Scientist: The target is a bacterial PTS EIIB type-3 domain-containing protein: MKKIFLFCDAGMSTSLLVSKMLEVVNKHNLDIHIEANPCIKAQALIQDQKPDCVLLGPQVRFMLGKMEDICKPLNIPVDAIDSVAYGAMDGEKVLKSAIRMIKKSQAK

The starting antibody Fv, numbered sequentially along each chain, is: VH: EVQLVESGGGLVQPGGSLKLSCAASGFTSDKYVTNWVRQAPGKGLEWVARIINEEVIYDTYYADSVKDRFTISRDDSKNTAYLQMNNLKTEDTAVYYCARDNFDLGLGFVYWGQGTLVTVSS VL: QTVVTQEPSLTVSPGGTVTLTCGSSTGAVTTEHGANWVQQKPGQAPRGLIGSTSNRFSGTPARFSGSLLGGKAALTLSGVQPEDEAEYYCLLNYRGIQVFGGGTKLTVL

This is the structural model for those sequences.
């Protein structure tokens, strides 16, 4: 099972994005888990559950360095969500981005 | 109407490799999902591998019995799916079918080819 | 190891009604298992009949129906014809992994 964690400052717009990503997952009955949580919970959740990929909402892009410090020792890829895809609630594009990150991290 | 034609089967020694092809015609969409299913002589059906479409960057799933030895792939420009089989074992001897879903119905084994025989013996 | 269980064989008279079942070792079968039913006649390639529990594929005769029954997937044939004599496989999906049952040999006498 692939685990994809999204982190944000808070708000319902990230929940909508997750639901759009899950539409693709459910259509094909894929073994992918997606959840969103506030950034304040990120260190504990990442260290405890060890997701396969971490994405940051555009509003918390400034946290990327700190998230890299948490994720890099665990070999977990992390990046900020493309702000155009986030604004459009483009679940397919964000899901593809996460899958690319996971595939790249597993290559050697 | 969709047709699926498997090819590339044959006789191979244990430890050998084969690459199977599944050519499709009567195209309905690129959003189909392709499965490989095998049937050993006198036995039932066994699922082997699954490749999704571009929506998830051709994500793949494998049965435990073939994981790390078989690789499923597809080439949409040729409307063809492939099964690369490495380190073949005698228990891989079977007729190999490709099966494909209907785009609008989600998961399904709607269309089947006629099969190609793979025999692994020393 | 996940096992999908079907009756090994069943017999039905022409015009009769028969129900084939498909159970999961993991518990009750739900719509999330996306049950598929596949027909195979001797010496022939398999043929898809039903997917997503109850959705008949194009060309599947109306006498075939799929459902959930008593925590199992079920294939019901009403008004069975001699040409329905075949082996029937069910298939359940487990989050991307597919598992076939052992098959049911249906004899029409």
């Amino acid at each position: 099972m692939k685990k994809i964690f999204l982190f944000c400052d808070a708000g319902m717009s990230t929940s909508l994005l997750v639901s759009k990503m899950l539409e693709v997952v459910n259509k094909h009955n894929l073994d992918i888990h997606i959840e969103a949580n506030p950034c304040i919970k990120a260190q504990a959740l990442i260290q405890d559950q060890k997701p396969d990929c971490v994405l940051l909402g555009p509003q918390v892009r400034f946290m990327l360095g700190k998230m890299e410090d948490i994720c890099k020792p665990l070999n977990i890829p992390v990046d900020a969500i493309d702000s155009v895809a986030y604004g459009a609630m483009d679940g397919e594009k964000v899901l593809k981005s996460a899958i690319r990150m996971i595939k790249k991290s597993q290559a050697k | 109407e969709v047709q699926l034609v498997e090819s590339g089967g044959g006789l191979v020694q244990p430890g050998g490799s084969l690459k199977l092809s599944c050519a499709a015609s009567g195209f309905t969409s690129d959003k189909y999902v392709t499965n490989w299913v095998r049937q050993a002589p006198g036995k039932g059906l066994e699922w082997v591998a699954r490749i999704i479409n571009e929506e998830v960057i051709y994500d793949t799933y494998y049965a435990d019995s073939v994981k790390d030895r078989f690789t499923i792939s597809r080439d949409d420009s040729k409307n063809t799916a492939y099964l690369q089989m490495n380190n073949l074992k005698t228990e891989d001897t079977a007729v190999y079918y490709c099966a494909r879903d209907n785009f609008d119905l989600g998961l399904g084994f709607v269309y089947w080819g006629q099969g190609t025989l793979v025999t692994v013996s020393s | 190891q996940t096992v999908v269980t079907q009756e090994p064989s069943l017999t039905v008279s022409p015009g009769g009604t028969v129900t084939l079942t498909c159970g999961s070792s993991t518990g009750a079968v739900t719509t999330e298992h996306g049950a598929n039913w596949v027909q195979q006649k001797p010496g022939q390639a398999p043929r898809g009949l039903i997917g997503s529990t109850s959705n008949r594929f194009s060309g599947t005769p109306a006498r075939f129906s799929g459902s959930l029954l008593g925590g199992k997937a079920a294939l019901t044939l009403s008004g069975v014809q001699p040409e329905d004599e075949a082996e029937y496989y069910c298939l359940l999906n487990y989050r991307g992994i597919q598992v076939f049952g052992g098959g049911t040999k249906l004899t029409v006498l």

Colleague: Every structure here is a computed model, and every binding outcome is predicted rather than measured.

Scientist: What does heavy-chain Glu55Asp + Gly106His with light-chain Asn93Gly do?

Colleague: The start has no reliable pose to supply old contacts. Predicted affinity increases, making this variant the parent sequence. Heavy-chain Asp55 packs against target Glu92 despite their like charges, heavy-chain His106 meets target Lys27, and light-chain Gly93 grazes target Asn29. No single change can take the credit.

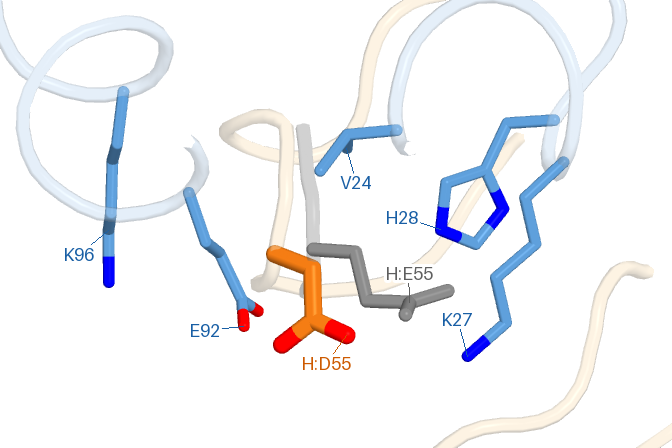
Heavy-chain Glu55Asp near target Glu92 and Lys96, with the old side chain gray, the new orange and target residues blue. Only one of the repeated predictions is pictured each time, with dashes for its possible hydrogen bonds; the text counts only contacts that most of the models share.

Scientist: Heavy-chain Tyr58 and Phe103 brush target Lys103 and Lys27 respectively, and light-chain Arg95 has a backbone hydrogen bond to target Asn29. What about heavy-chain Tyr58Asp + Phe103Tyr with light-chain Arg95Pro?

Colleague: Predicted affinity increases, and all three carry forward. Asp58 forms a salt bridge with target Lys103, Tyr103 contacts target His28 and hydrogen-bonds to Glu92, and Pro95 skims the target's Asn29 loop. The new charge pair may contribute, as may heavy-chain Asp55 losing its close approach to target Glu92's charge.

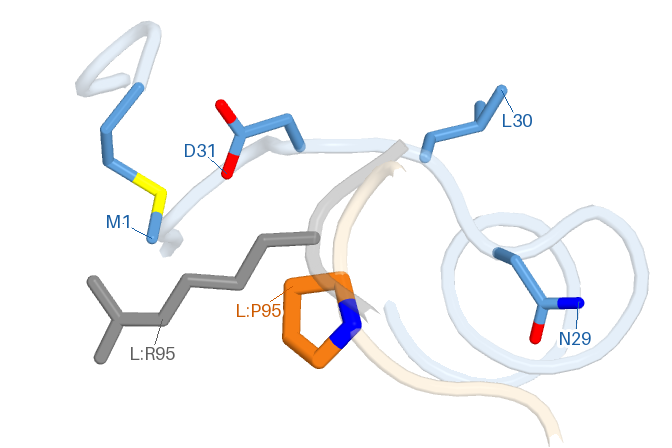
Light-chain Arg95Pro beside target Met1, Asn29, Leu30 and Asp31.

Scientist: Heavy-chain Arg50 hydrogen-bonds to the target backbone at His28 and Asn29. How does Arg50Gln fare?

Colleague: Predicted affinity decreases sharply, and no dependable pose remains. Glutamine probably lacks the reach and charge that suit arginine to those backbone oxygens.

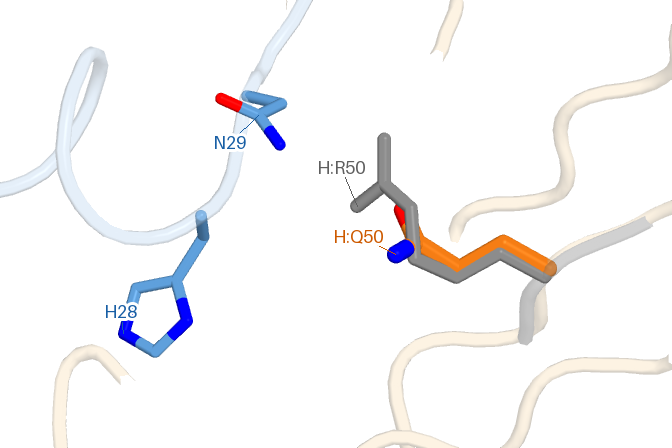
Heavy-chain Arg50Gln, laid onto the parent's pose, near target His28 and Asn29.

Scientist: And heavy-chain Asp59Glu + Asp104Tyr with light-chain Tyr94Ser?

Colleague: Asp59 forms a salt bridge with target Lys2, while Asp104 and Tyr94 graze target Lys27 and Asn29 respectively. Predicted affinity decreases. Glu59 keeps the bridge and meets target Leu30, Ser94 gains a backbone hydrogen bond to target Asn29, and Tyr104 makes no lasting contact. These contacts don't explain the loss.

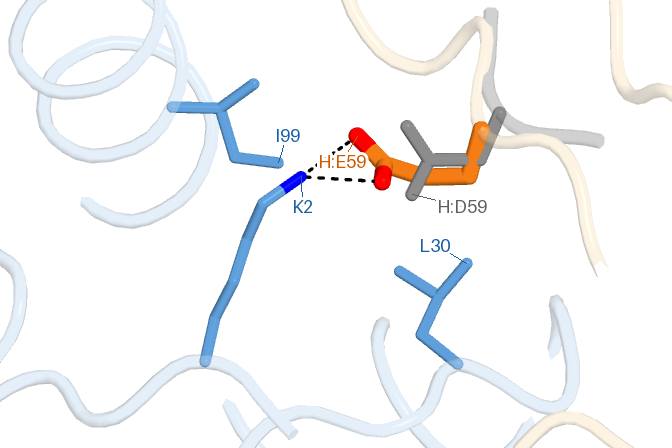
Heavy-chain Asp59Glu near target Lys2, Leu30 and Ile99.

Scientist: Light-chain Gly93 and Pro95 skim the target's Asn29 loop, and light-chain Gly96 hydrogen-bonds to Asn29, backbone to backbone. What follows from Gly93Gln + Pro95Tyr + Gly96Ser?

Colleague: A large decrease in predicted affinity, with the binder's placement uncertain. Larger side chains may crowd this binder loop or disfavor a turn that glycine and proline allow.

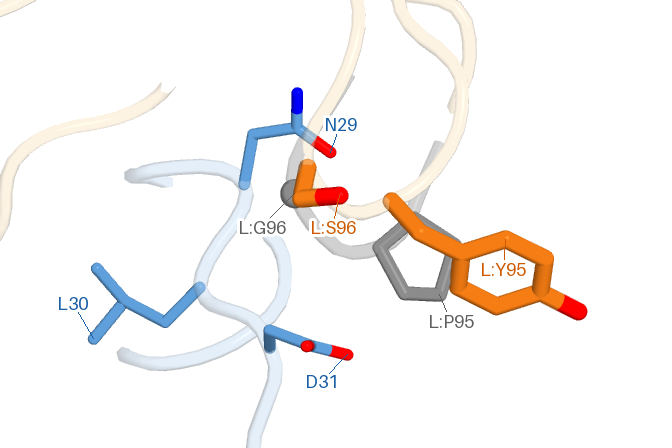
Light-chain Pro95Tyr + Gly96Ser beside target Asn29, Leu30 and Asp31.

Scientist: What if heavy-chain Asp59Asn neutralizes the partner of target Lys2?

Colleague: Predicted affinity decreases. Asn59 only brushes target Leu30, and heavy-chain Asp58 also loses its bridge to target Lys103. Asparagine is nearly aspartate's size, so the missing charge is the likely cause.

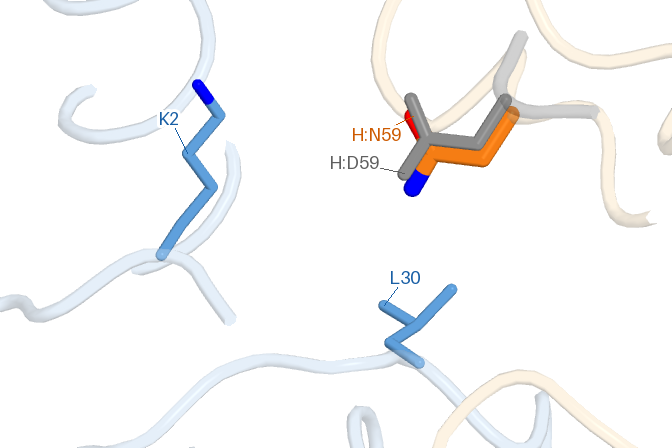
Heavy-chain Asp59Asn near target Lys2 and Leu30.

Scientist: How about heavy-chain Ile57Gln + His106Lys with light-chain Pro95Lys?

Colleague: Ile57 rests against target Leu30 and Lys96, His106 against target Lys27, and Pro95 skims the Asn29 loop. Predicted affinity decreases steeply. Lys106 hydrogen-bonds to target Asn26, and the light chain gains backbone bonds to target Asn29. But Gln57 loses isoleucine's packing, heavy-chain Val56 leaves target Ile99, and the heavy-chain Asp58 bridge breaks. Added hydrogen bonds apparently cannot repay those losses.

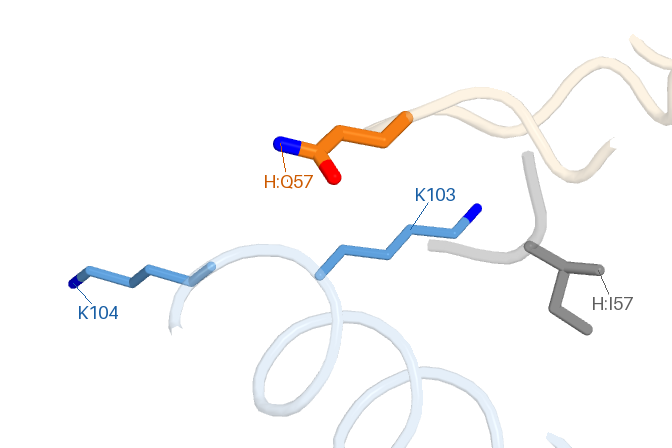
Heavy-chain Ile57Gln near target Lys103 and Lys104, with the parent laid onto the variant's pose.

Scientist: What happens with heavy-chain Val33Gln + Val56Trp and light-chain Gly96Tyr?

Colleague: Val33 has no stable contact, and Gly96 bonds to target Asn29. Val56 nestles against target Lys96, Ile99 and Arg100, with a backbone hydrogen bond to Lys103. Predicted affinity decreases greatly, leaving no convincing pose. Either aromatic ring may be too bulky for its site.

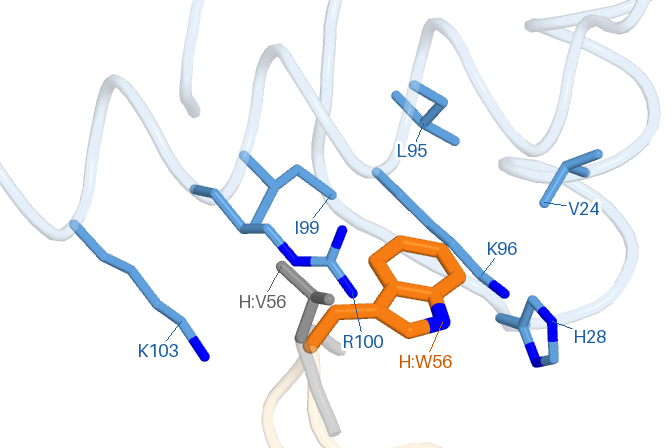
Heavy-chain Val56Trp near target Lys96, Ile99, Arg100 and Lys103.

Scientist: And heavy-chain Ile57Leu, at the contact with target Leu30 and Lys96?

Colleague: Predicted affinity is essentially unchanged, so the parent sequence stays. Leu57 retains the Lys96 packing but not that with Leu30. A similarly sized hydrophobic residue seems adequate.

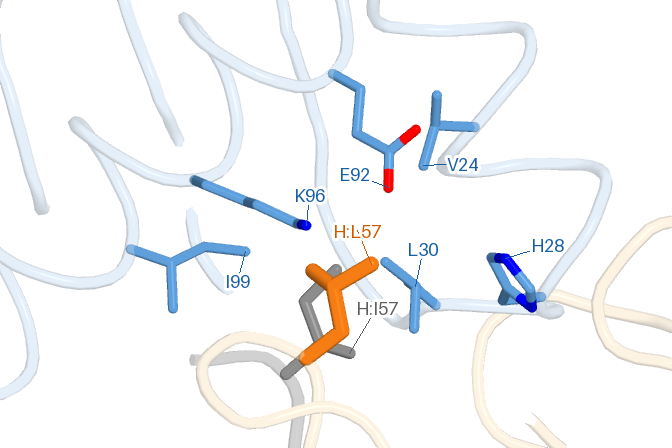
Heavy-chain Ile57Leu near target Leu30, Lys96 and Ile99.

Scientist: Light-chain Gly96 pairs with the backbone of target Asn29. What does Gly96Leu do alone?

Colleague: Predicted affinity decreases sharply, and the pose becomes unreliable. Every replacement of this glycine accompanies a large loss, suggesting that the pairing needs its small size or backbone freedom.

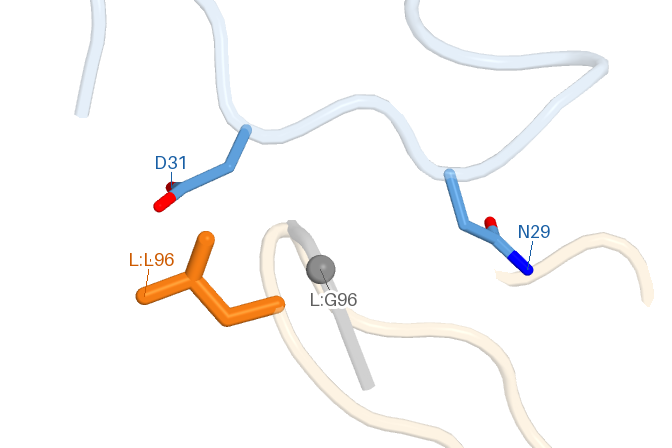
Light-chain Gly96Leu, laid onto the parent's pose, near target Asn29 and Asp31.

Scientist: Light-chain Glu32 lightly touches target Asn26. What if Glu32Lys reverses its charge?

Colleague: Predicted affinity holds about level, and the change is not kept. Lys32 packs against Asn26, while heavy-chain Leu107 replaces His106 against target Lys27 and heavy-chain Tyr103 loses its bond to target Glu92. Gains and losses may cancel.

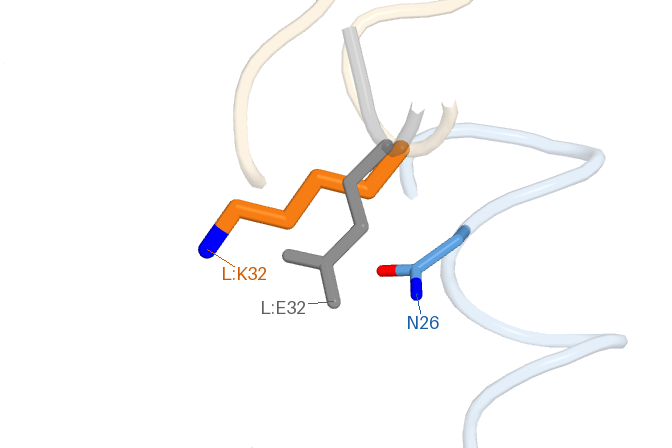
Light-chain Glu32Lys beside target Asn26.

Scientist: Heavy-chain His106 lies against target Lys27. How does His106Gly compare?

Colleague: Predicted affinity increases, giving a new parent sequence. Gly106 only grazes target Lys27 and His28, but heavy-chain Leu107 now packs against target His28 and Asn29. Glycine may let its neighbor settle closer, so histidine was possibly a passenger in the first variant.

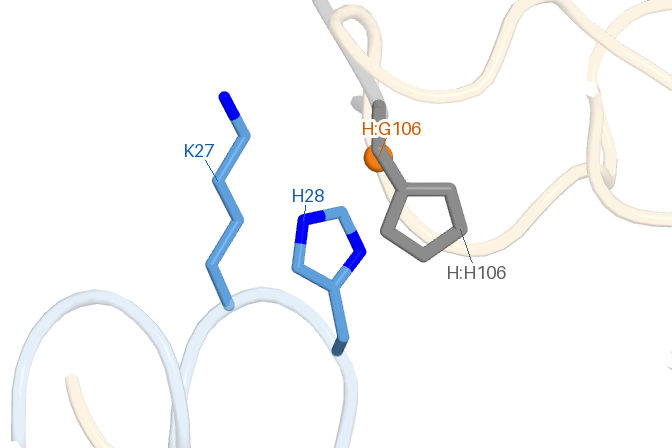
Heavy-chain His106Gly near target Lys27 and His28.

Scientist: What about heavy-chain Asp101Gly + Tyr103Phe + Leu107Asn?

Colleague: Asp101 has no persistent contact, Tyr103 packs and hydrogen-bonds with target His28, and Leu107 touches target His28 and Asn29. Predicted affinity stays about the same, and the parent sequence stands. Gly101 still lacks a partner, Phe103 keeps the packing, and Asn107 hydrogen-bonds to Asn29, perhaps offsetting the lost contacts.

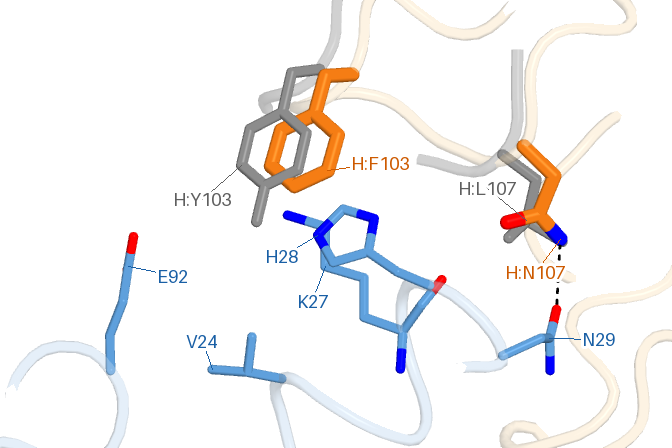
Heavy-chain Tyr103Phe + Leu107Asn near target His28, Asn29 and Glu92.

Scientist: And heavy-chain Asp58Tyr + Gly106Lys with light-chain Pro95Ser?

Colleague: Asp58 bridges to target Lys103, Gly106 grazes target Lys27 and His28, and Pro95 skims target Met1 and the Asn29 loop. The result is a decrease in predicted affinity. Lys106 bonds to target Asn26's backbone and Ser95 stays in light contact, but Tyr58 loses the bridge and heavy-chain Val56 loses much of its hold on the target helix. That loosening is a plausible cause.

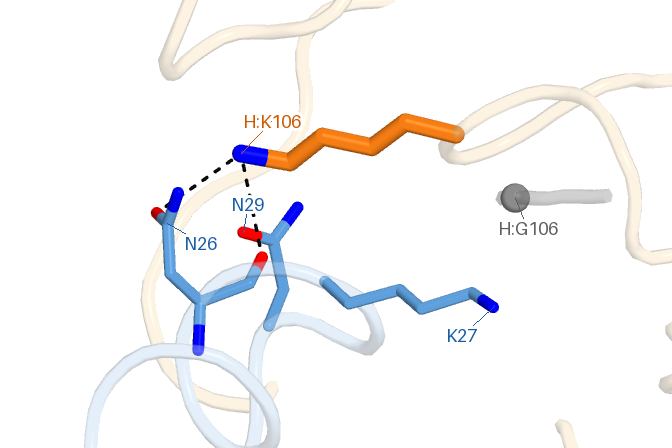
Heavy-chain Gly106Lys near target Asn26, Lys27 and Asn29.

Scientist: Heavy-chain Tyr103 and Leu107 both meet target His28, and light-chain Glu32 now rests on target Asn26. What does heavy-chain Tyr103Phe + Leu107Val with light-chain Glu32Arg give?

Colleague: An increase in predicted affinity, so this becomes the parent sequence. Phe103 and Val107 keep the His28 packing, Arg32 stays against Asn26, and light-chain Gln98 gains packing on target Asn29. Heavy-chain Asp58 trades its salt bridge for a backbone hydrogen bond to target Lys103. The fit around Asn29 may improve, but the contacts single out no change.

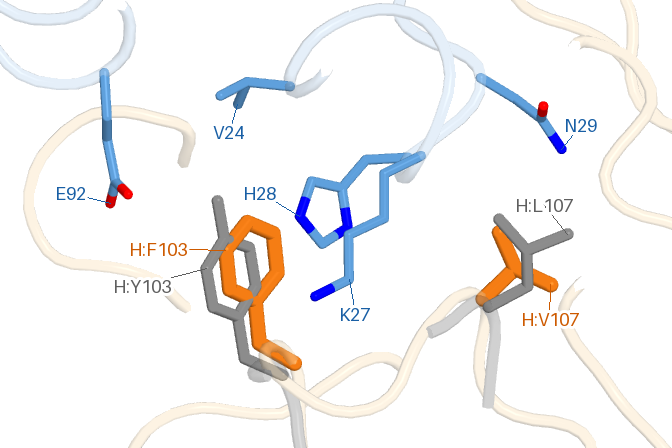
Heavy-chain Tyr103Phe + Leu107Val near target Lys27, His28 and Asn29.

Scientist: How about heavy-chain Ile57Val + Val107Gln with light-chain Arg32Leu?

Colleague: Ile57 spans target Leu30 and Lys96, Val107 meets target His28, and Arg32 meets target Asn26. Predicted affinity decreases greatly. Val57 keeps only Leu30, Gln107 swaps its packing for a hydrogen bond to target Lys27's backbone, and Leu32 still touches Asn26. Lost heavy-chain packing may be responsible, though arginine's charge could also matter.

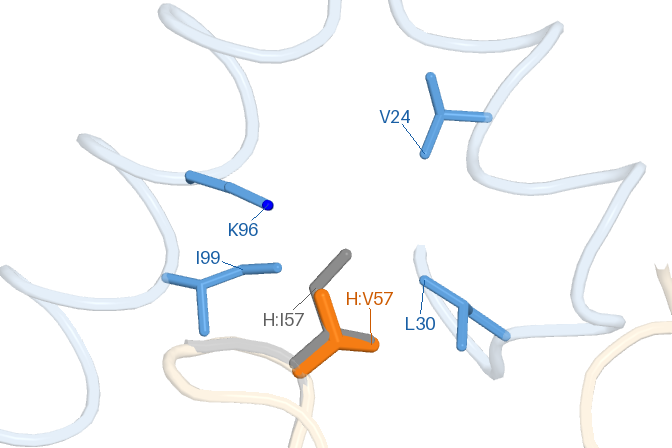
Heavy-chain Ile57Val near target Val24, Leu30, Lys96 and Ile99.

Scientist: Which variant ranks highest overall?

Colleague: The one carrying heavy-chain Glu55Asp + Tyr58Asp + Leu107Val and light-chain Glu32Arg + Asn93Gly + Arg95Pro. It has a confidently modeled interface and far higher predicted affinity than the start: VH: EVQLVESGGGLVQPGGSLKLSCAASGFTSDKYVTNWVRQAPGKGLEWVARIINEDVIDDTYYADSVKDRFTISRDDSKNTAYLQMNNLKTEDTAVYYCARDNFDLGVGFVYWGQGTLVTVSS VL: QTVVTQEPSLTVSPGGTVTLTCGSSTGAVTTRHGANWVQQKPGQAPRGLIGSTSNRFSGTPARFSGSLLGGKAALTLSGVQPEDEAEYYCLLGYPGIQVFGGGTKLTVL

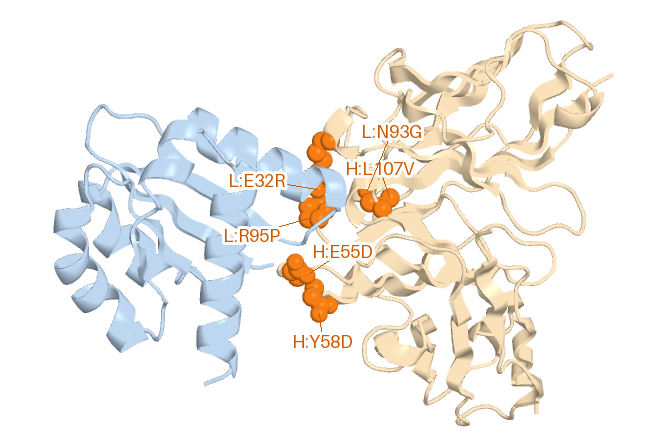
The final complex, with the target pale blue, the binder pale orange and side chains differing from the start as orange spheres.

Scientist: So what does this target want from a binder?

Colleague: The predictions most clearly favor heavy-chain Arg50 and light-chain Gly96, which hold the target backbone around Asn29. Along the target's Lys96 helix, they favor compact heavy-chain Val56 and isoleucine or leucine at heavy-chain 57. Aspartate is preferred at heavy-chain 59 and, less certainly, 58, although neither salt bridge features in the final model. Target His28 suits an aromatic ring at heavy-chain 103 and a modest side chain such as valine at 107, beside glycine at 106.

The predictions argue against shortening Arg50, giving Gly96 a side chain or neutralizing Asp59. More tentatively, since those changes come in groups, they disfavor bulk at heavy-chain 56 and a polar residue at 57, even when hydrogen bonds appear elsewhere.